# Reshaping a minibinder against ribonuclease VapC

An arginine stands on a helix of the bacterial ribonuclease VapC, offering a positive charge beside a patch of nonpolar side chains. An 80-residue minibinder was varied against this site. Every structure and outcome below reflects a computed prediction, not a laboratory measurement.

Target sequence: MKYVLDTNACIRILKGDAPSMLRKIVCVSTDNVIIPAIVRFELYYGAYKRSRSAETLNKLNDFLETFEHADMDSRVGEIAGKLRADLERKGQPVGPYDLLIGATAISLGCILITHNKREFSRIDNLVVEDWEE

Starting binder: MKSETEYVQEVLEALLEGLSDSDNEEKIVDYVKEVNKDIAEEDPDFPAFTEEEIRKMIKFFKNDKARKFIANLAKDYIDQ

That arginine, target R23, met the loop before binder helix 3, while helices 1, 3 and 4 covered the neighbouring surface. Each round began from the best design so far.

## Round 1

Helix 4 received A to E at position 66, K to E at 68 and L to R at 73. The old residues had, respectively, grazed target T30 and T66, paired with D62 and touched L14.

The substitutions appeared highly detrimental to predicted binding and were dropped. No reliable pose emerged, perhaps partly because E68 repelled target D62.

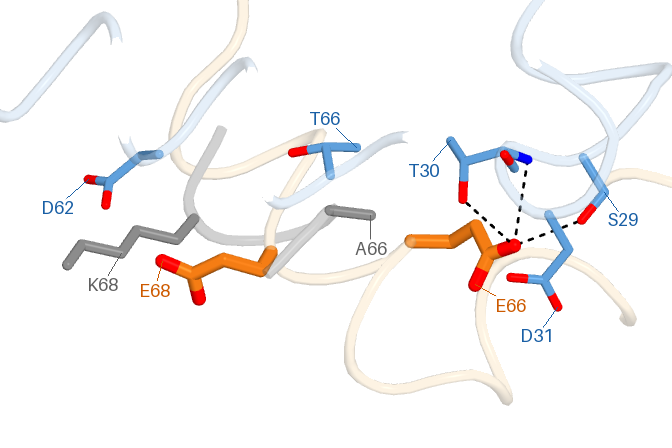
A to E at 66 and K to E at 68 near target T30, D62 and T66, with old side chains gray, new ones orange and target residues blue. Throughout, dashed lines are the polar contacts of just the one model drawn; the description keeps to bonds found in a majority of the models.

## Round 2

Next came V to R at position 8, L to I at 12 and A to H at 48. In helix 1, V8 had brushed target P19 and L22, and L12 had touched target V26. The loop backbone at A48 had hydrogen-bonded to target R23.

This likely made a far looser binder, and it was discarded. Its placement was uncertain; arginine may have suited the nonpolar surroundings poorly.

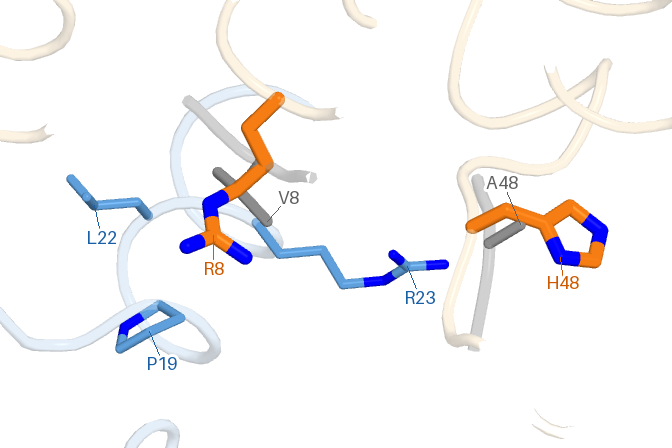
V to R at 8 and A to H at 48, with target P19, L22 and R23.

## Round 3

This round combined K to R at position 56, K to L at 68 and Y to H at 77. The old residues had met target C27, D62 and the G16 region, respectively.

Predicted binding deteriorated, so the starting design stayed. R56 kept its contact and H77 hydrogen-bonded to the target backbone at K15 and G16, but L68 could not form the salt bridge to target D62, a plausible cost.

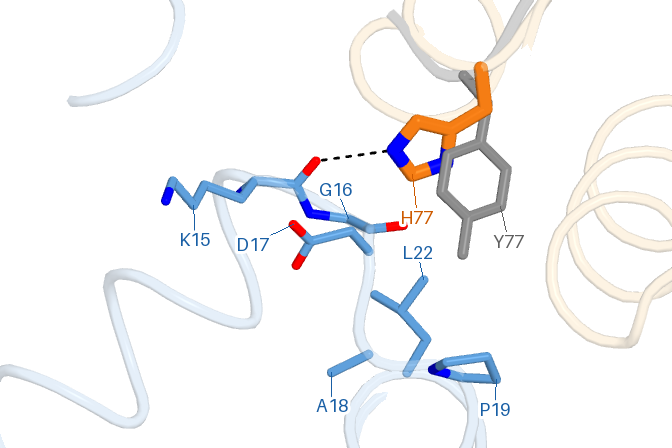
Y to H at 77 beside target K15, G16 and D17.

## Round 4

The substitutions were T to I at position 5, L to S at 12, F to I at 60 and K to Y at 65. T5 had grazed target P19, L12 and helix 3's F60 had shared target V26, and K65 had met target E65 and T66.

The modelled grip loosened sharply, leaving no dependable pose and nothing to keep. Shrinking L12 and F60 may have removed important nonpolar packing.

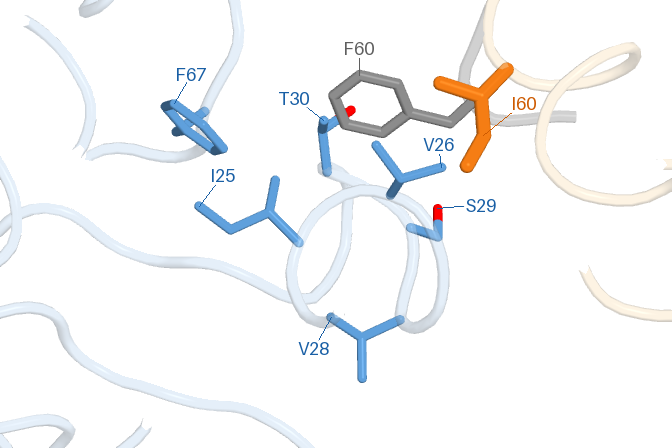
F to I at 60 among target V26, T30 and F67.

## Round 5

T to S at position 5 accompanied E to Q at 53 and A to N at 66. T5 and A66 had only skimmed the target, whereas E53 in helix 3 had formed a salt bridge with target R23.

The variant probably bound much worse, by prediction, and was set aside. It could not be placed reliably; lost charge at 53 or crowding at 66 might explain why.

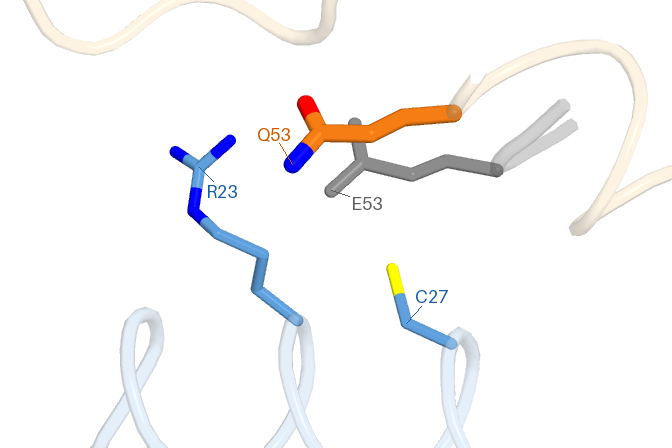
E to Q at 53 near target R23 and C27.

## Round 6

Here the substitutions were E to L at position 4, F to A at 60 and F to M at 69. E4 had touched target P19, F60 had covered target V26, T30 and F67, and helix 4's F69 had met target I13, F63 and F67.

The set appeared very harmful to predicted binding and was rejected. No convincing pose remained, possibly because both aromatic rings were gone.

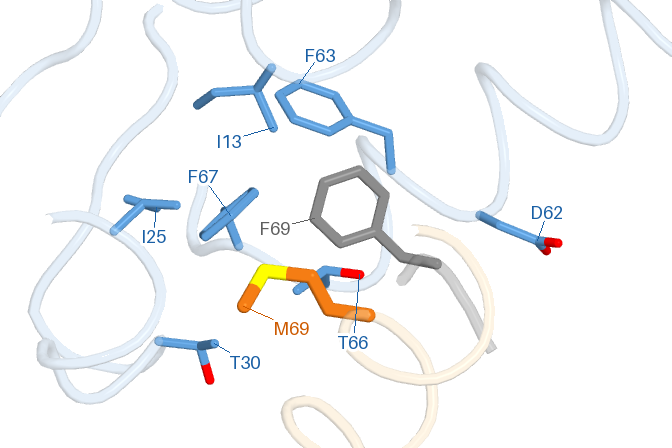
F to M at 69 among target I13, F63 and F67.

## Round 7

T to A at position 5 joined N to H at 72, D to E at 76 and Y to H at 77. The old residues had, respectively, grazed target P19, hydrogen-bonded to D62, paired with K59 and covered the G16 region.

This likely made a tighter binder, which became the best design so far. A5 settled against target P19, H72 added packing on target N58 and K59, and E76 lay along K59. Both H72 and E76 kept their predecessors' polar bonds. The extra packing may have outweighed the contacts lost at 77.

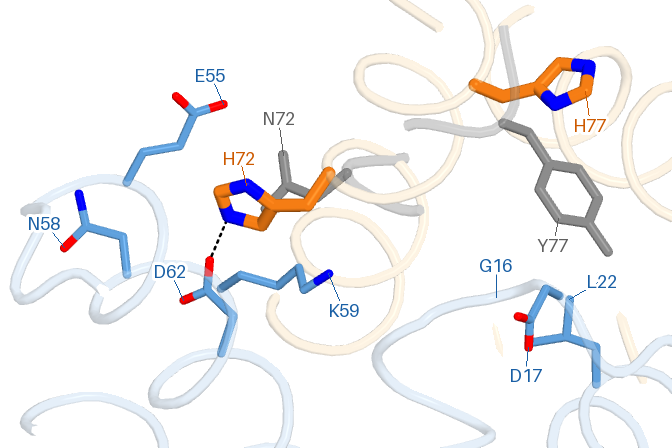
N to H at 72 and Y to H at 77, with target G16, N58, K59 and D62.

## Round 8

The round tried E to M at position 4, F to I at 60, A to G at 66 and K to Y at 68. The old residues had contacted, respectively, target P19, the patch around V26 and F67, T66 and D62.

Computed binding deteriorated, and the variant was dropped. The pose shifted, with I60 moving to target V28 and S29 and Y68 leaving target D62. Isoleucine may have been unable to span the ring's patch.

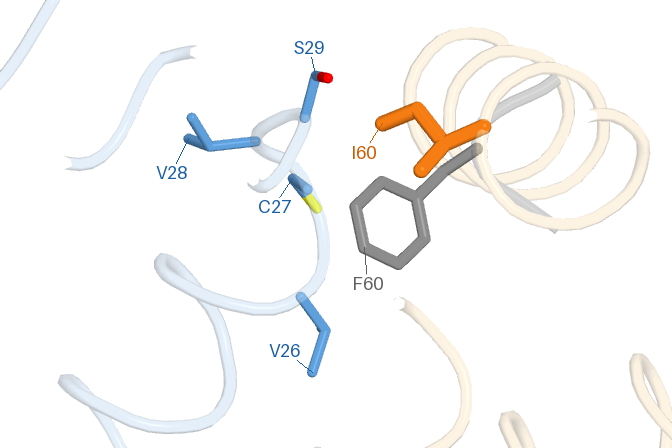
F to I at 60 near target V26, V28 and S29, with the old binder laid onto the new pose.

## Round 9

K to A at position 65 came alone. This helix 4 lysine had formed salt bridges with target D62 and E65.

The predicted grip tightened, and alanine was kept. A65 preserved the backbone hydrogen bond to target T66, while binder N63 gained hydrogen bonds to target T30 and T66. A smaller side chain perhaps let the adjacent loop seat better, repaying the lost salt bridges.

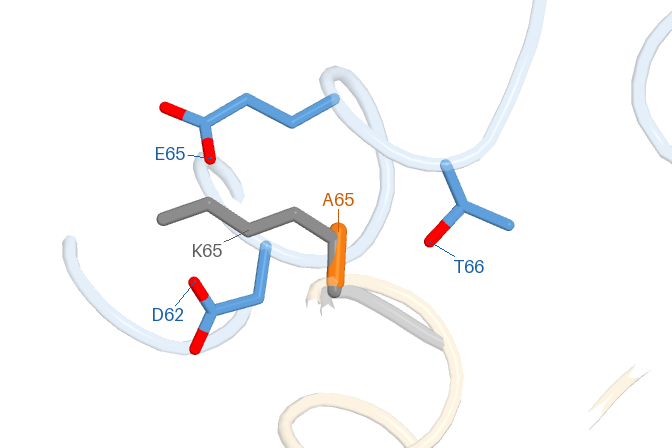
K to A at 65 beside target D62, E65 and T66.

## Round 10

N to D at position 24 was paired with K to R at 68. Loop residue N24 had made no lasting contact, and K68 had rested on target D62.

The variant was predicted to bind better, and both substitutions stayed. D24 remained off the interface, while R68 formed salt bridges with target D62 and E65, making its broad charged group the likelier contributor.

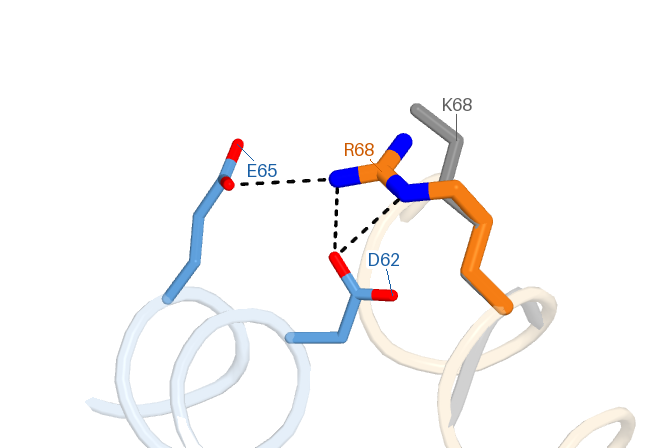
K to R at 68 with target D62 and E65.

## Round 11

The substitutions were L to H at position 12, E to I at 53, F to W at 60 and E to F at 76. L12 and F60 had shared target V26, and the glutamates had paired with target R23 and K59.

Together they appeared severely detrimental to modelled binding and were discarded. With no trustworthy pose, lost charge pairs and an oversized ring were only possible explanations.

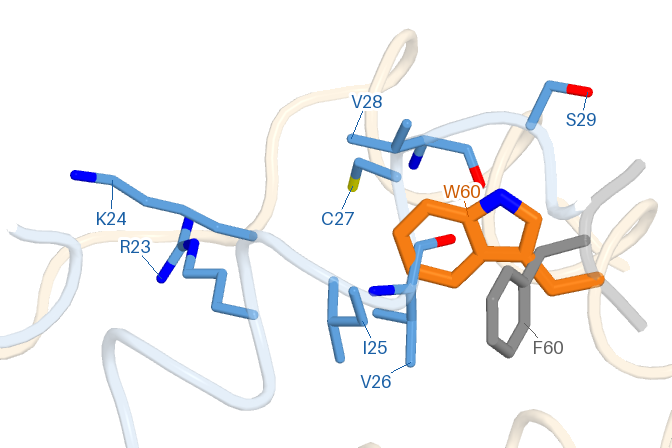
F to W at 60 near target I25 and V26, with the variant laid onto the earlier pose.

## Round 12

V to I at position 8 came with K to N at 59 and F to L at 61. V8 had touched target P19 and L22; binder K59 and F61 had made little or no contact.

The result was likely a tighter binder, and it was carried forward. I8 also reached target R23, N59 grazed target S29, and L61 made no stable contact. Isoleucine's extra carbon may have improved the fit.

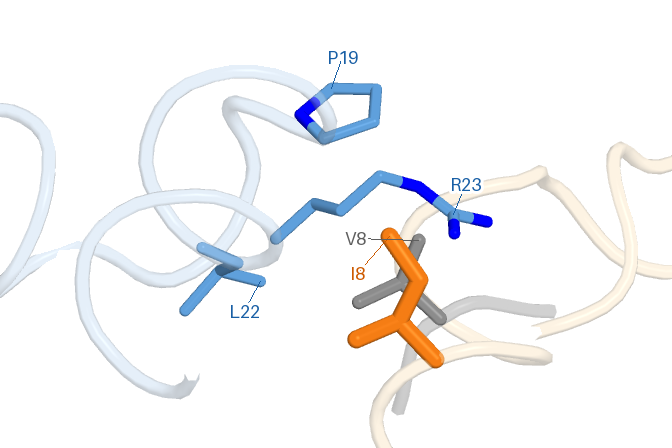
V to I at 8 with target P19, L22 and R23.

## Round 13

Next were Q to L at position 9, D to E at 38 and P to E at 47. Only P47 had consistently engaged the target, at R23.

Predicted binding improved, and all three were retained. L9 lay against target L22, E47 kept the backbone hydrogen bond to target R23, and E38 in helix 2 stayed uninvolved. The new nonpolar contact plausibly helped.

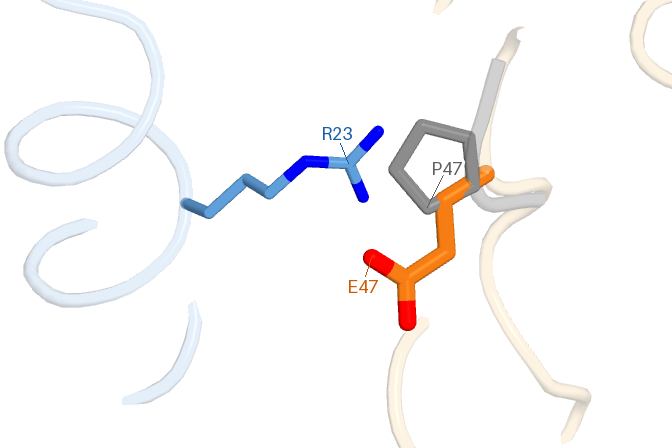
P to E at 47 beside target R23.

## Round 14

Helix 1 took E to Q at position 6 and L to I at 15, neither previously in steady contact with the target.

The modelled grip neither tightened nor loosened appreciably, so neither was adopted. Both new residues also stayed off the interface.

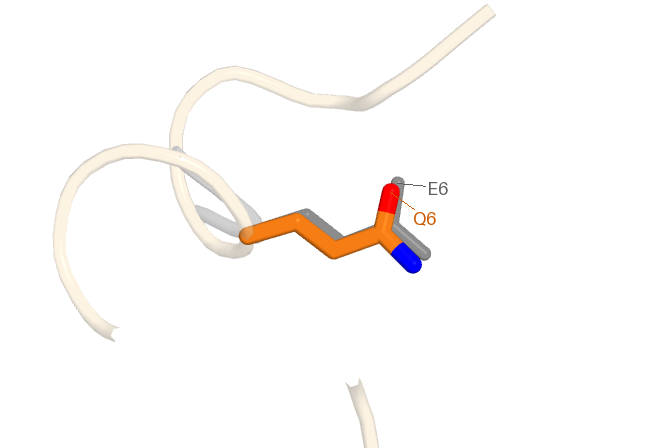
E to Q at 6, with no target residue close enough to draw.

## Round 15

This round combined E to P at position 4, L to T at 12, F to Y at 46 and F to V at 69. E4 had paired with target R23, which F46 grazed. L12 had touched target V26, and F69 had contacted target I13, L14, K59, D62 and F63.

The variant was expected to bind far worse and was dropped. T12 only brushed target V26, and V69 retained just target D62 and F63, suggesting too little nonpolar packing.

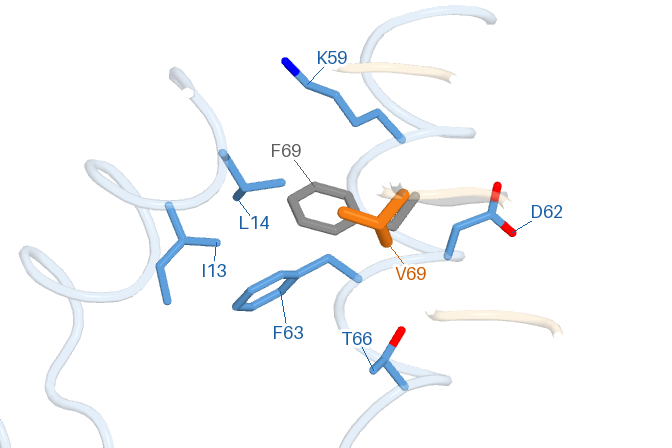
F to V at 69 among target I13, L14, D62 and F63.

## Round 16

L to E at position 9 joined L to T at 12, F to N at 46 and F to M at 69. The old residues had met target L22, V26, R23 (lightly) and the I13 patch, respectively.

These appeared strongly detrimental to predicted binding and were rejected. E9, T12 and N46 made no lasting contact, while M69 lay on target F63, T66 and F67. Lost nonpolar contacts were again a likely cause.

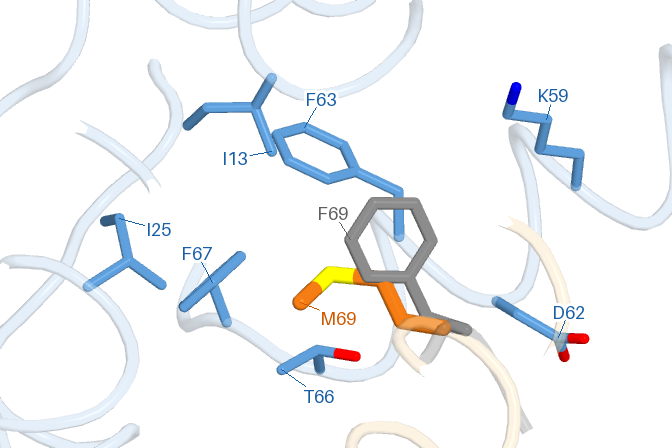
F to M at 69 near target I13, F63, T66 and F67.

## Round 17

The substitutions were I to V at position 8, E to R at 53, A to V at 66 and H to Q at 77. The old residues had engaged, respectively, the target's P19 region, C27, T66 and the K15–G16 stretch.

This likely made a much looser binder, and it was not kept. No pose was reliable; R53 may have repelled target R23, or V66 crowded the interface.

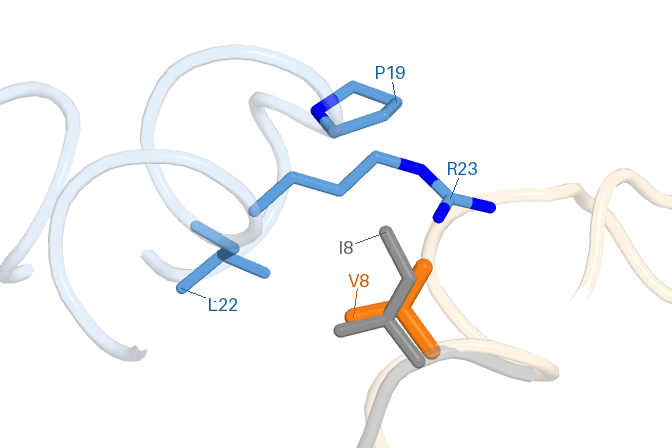
I to V at 8 near target P19, L22 and R23, with the variant laid onto the earlier pose.

## What the predictions favored

The overall best design came from round 13, also carried the substitutions of rounds 7, 9, 10 and 12, and was predicted to bind far better than the start.

Final binder: MKSEAEYILEVLEALLEGLSDSDDEEKIVDYVKEVNKEIAEEDPDFEAFTEEEIRKMINFLKNDAARRFIAHLAKEHIDQ

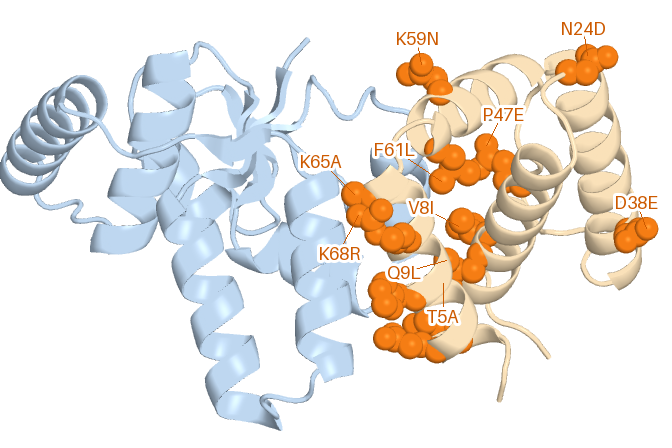
The final complex, with the target pale blue, the binder pale orange and side chains that differ from the start as orange spheres.

The predictions favored a nonpolar core: binder L12 and F60 on target V26, F69 against target I13, L14 and F63, and I8 and L9 on target L22. Around it they favored complementary polar groups: R68 facing target D62 and E65, H72 hydrogen-bonding to target D62, E76 facing target K59, and E4 and the backbone at 47 engaging target R23. Alanine suited binder positions 65 and 66, where the backbone approached target T66.

Only the substitution to A65 was tested alone, so the other preferences were inferred from groups. With that caution, the predictions argued against replacing binder L12, F60 or F69, enlarging A66, or removing the negative charge at 53 or the positive charge at 68.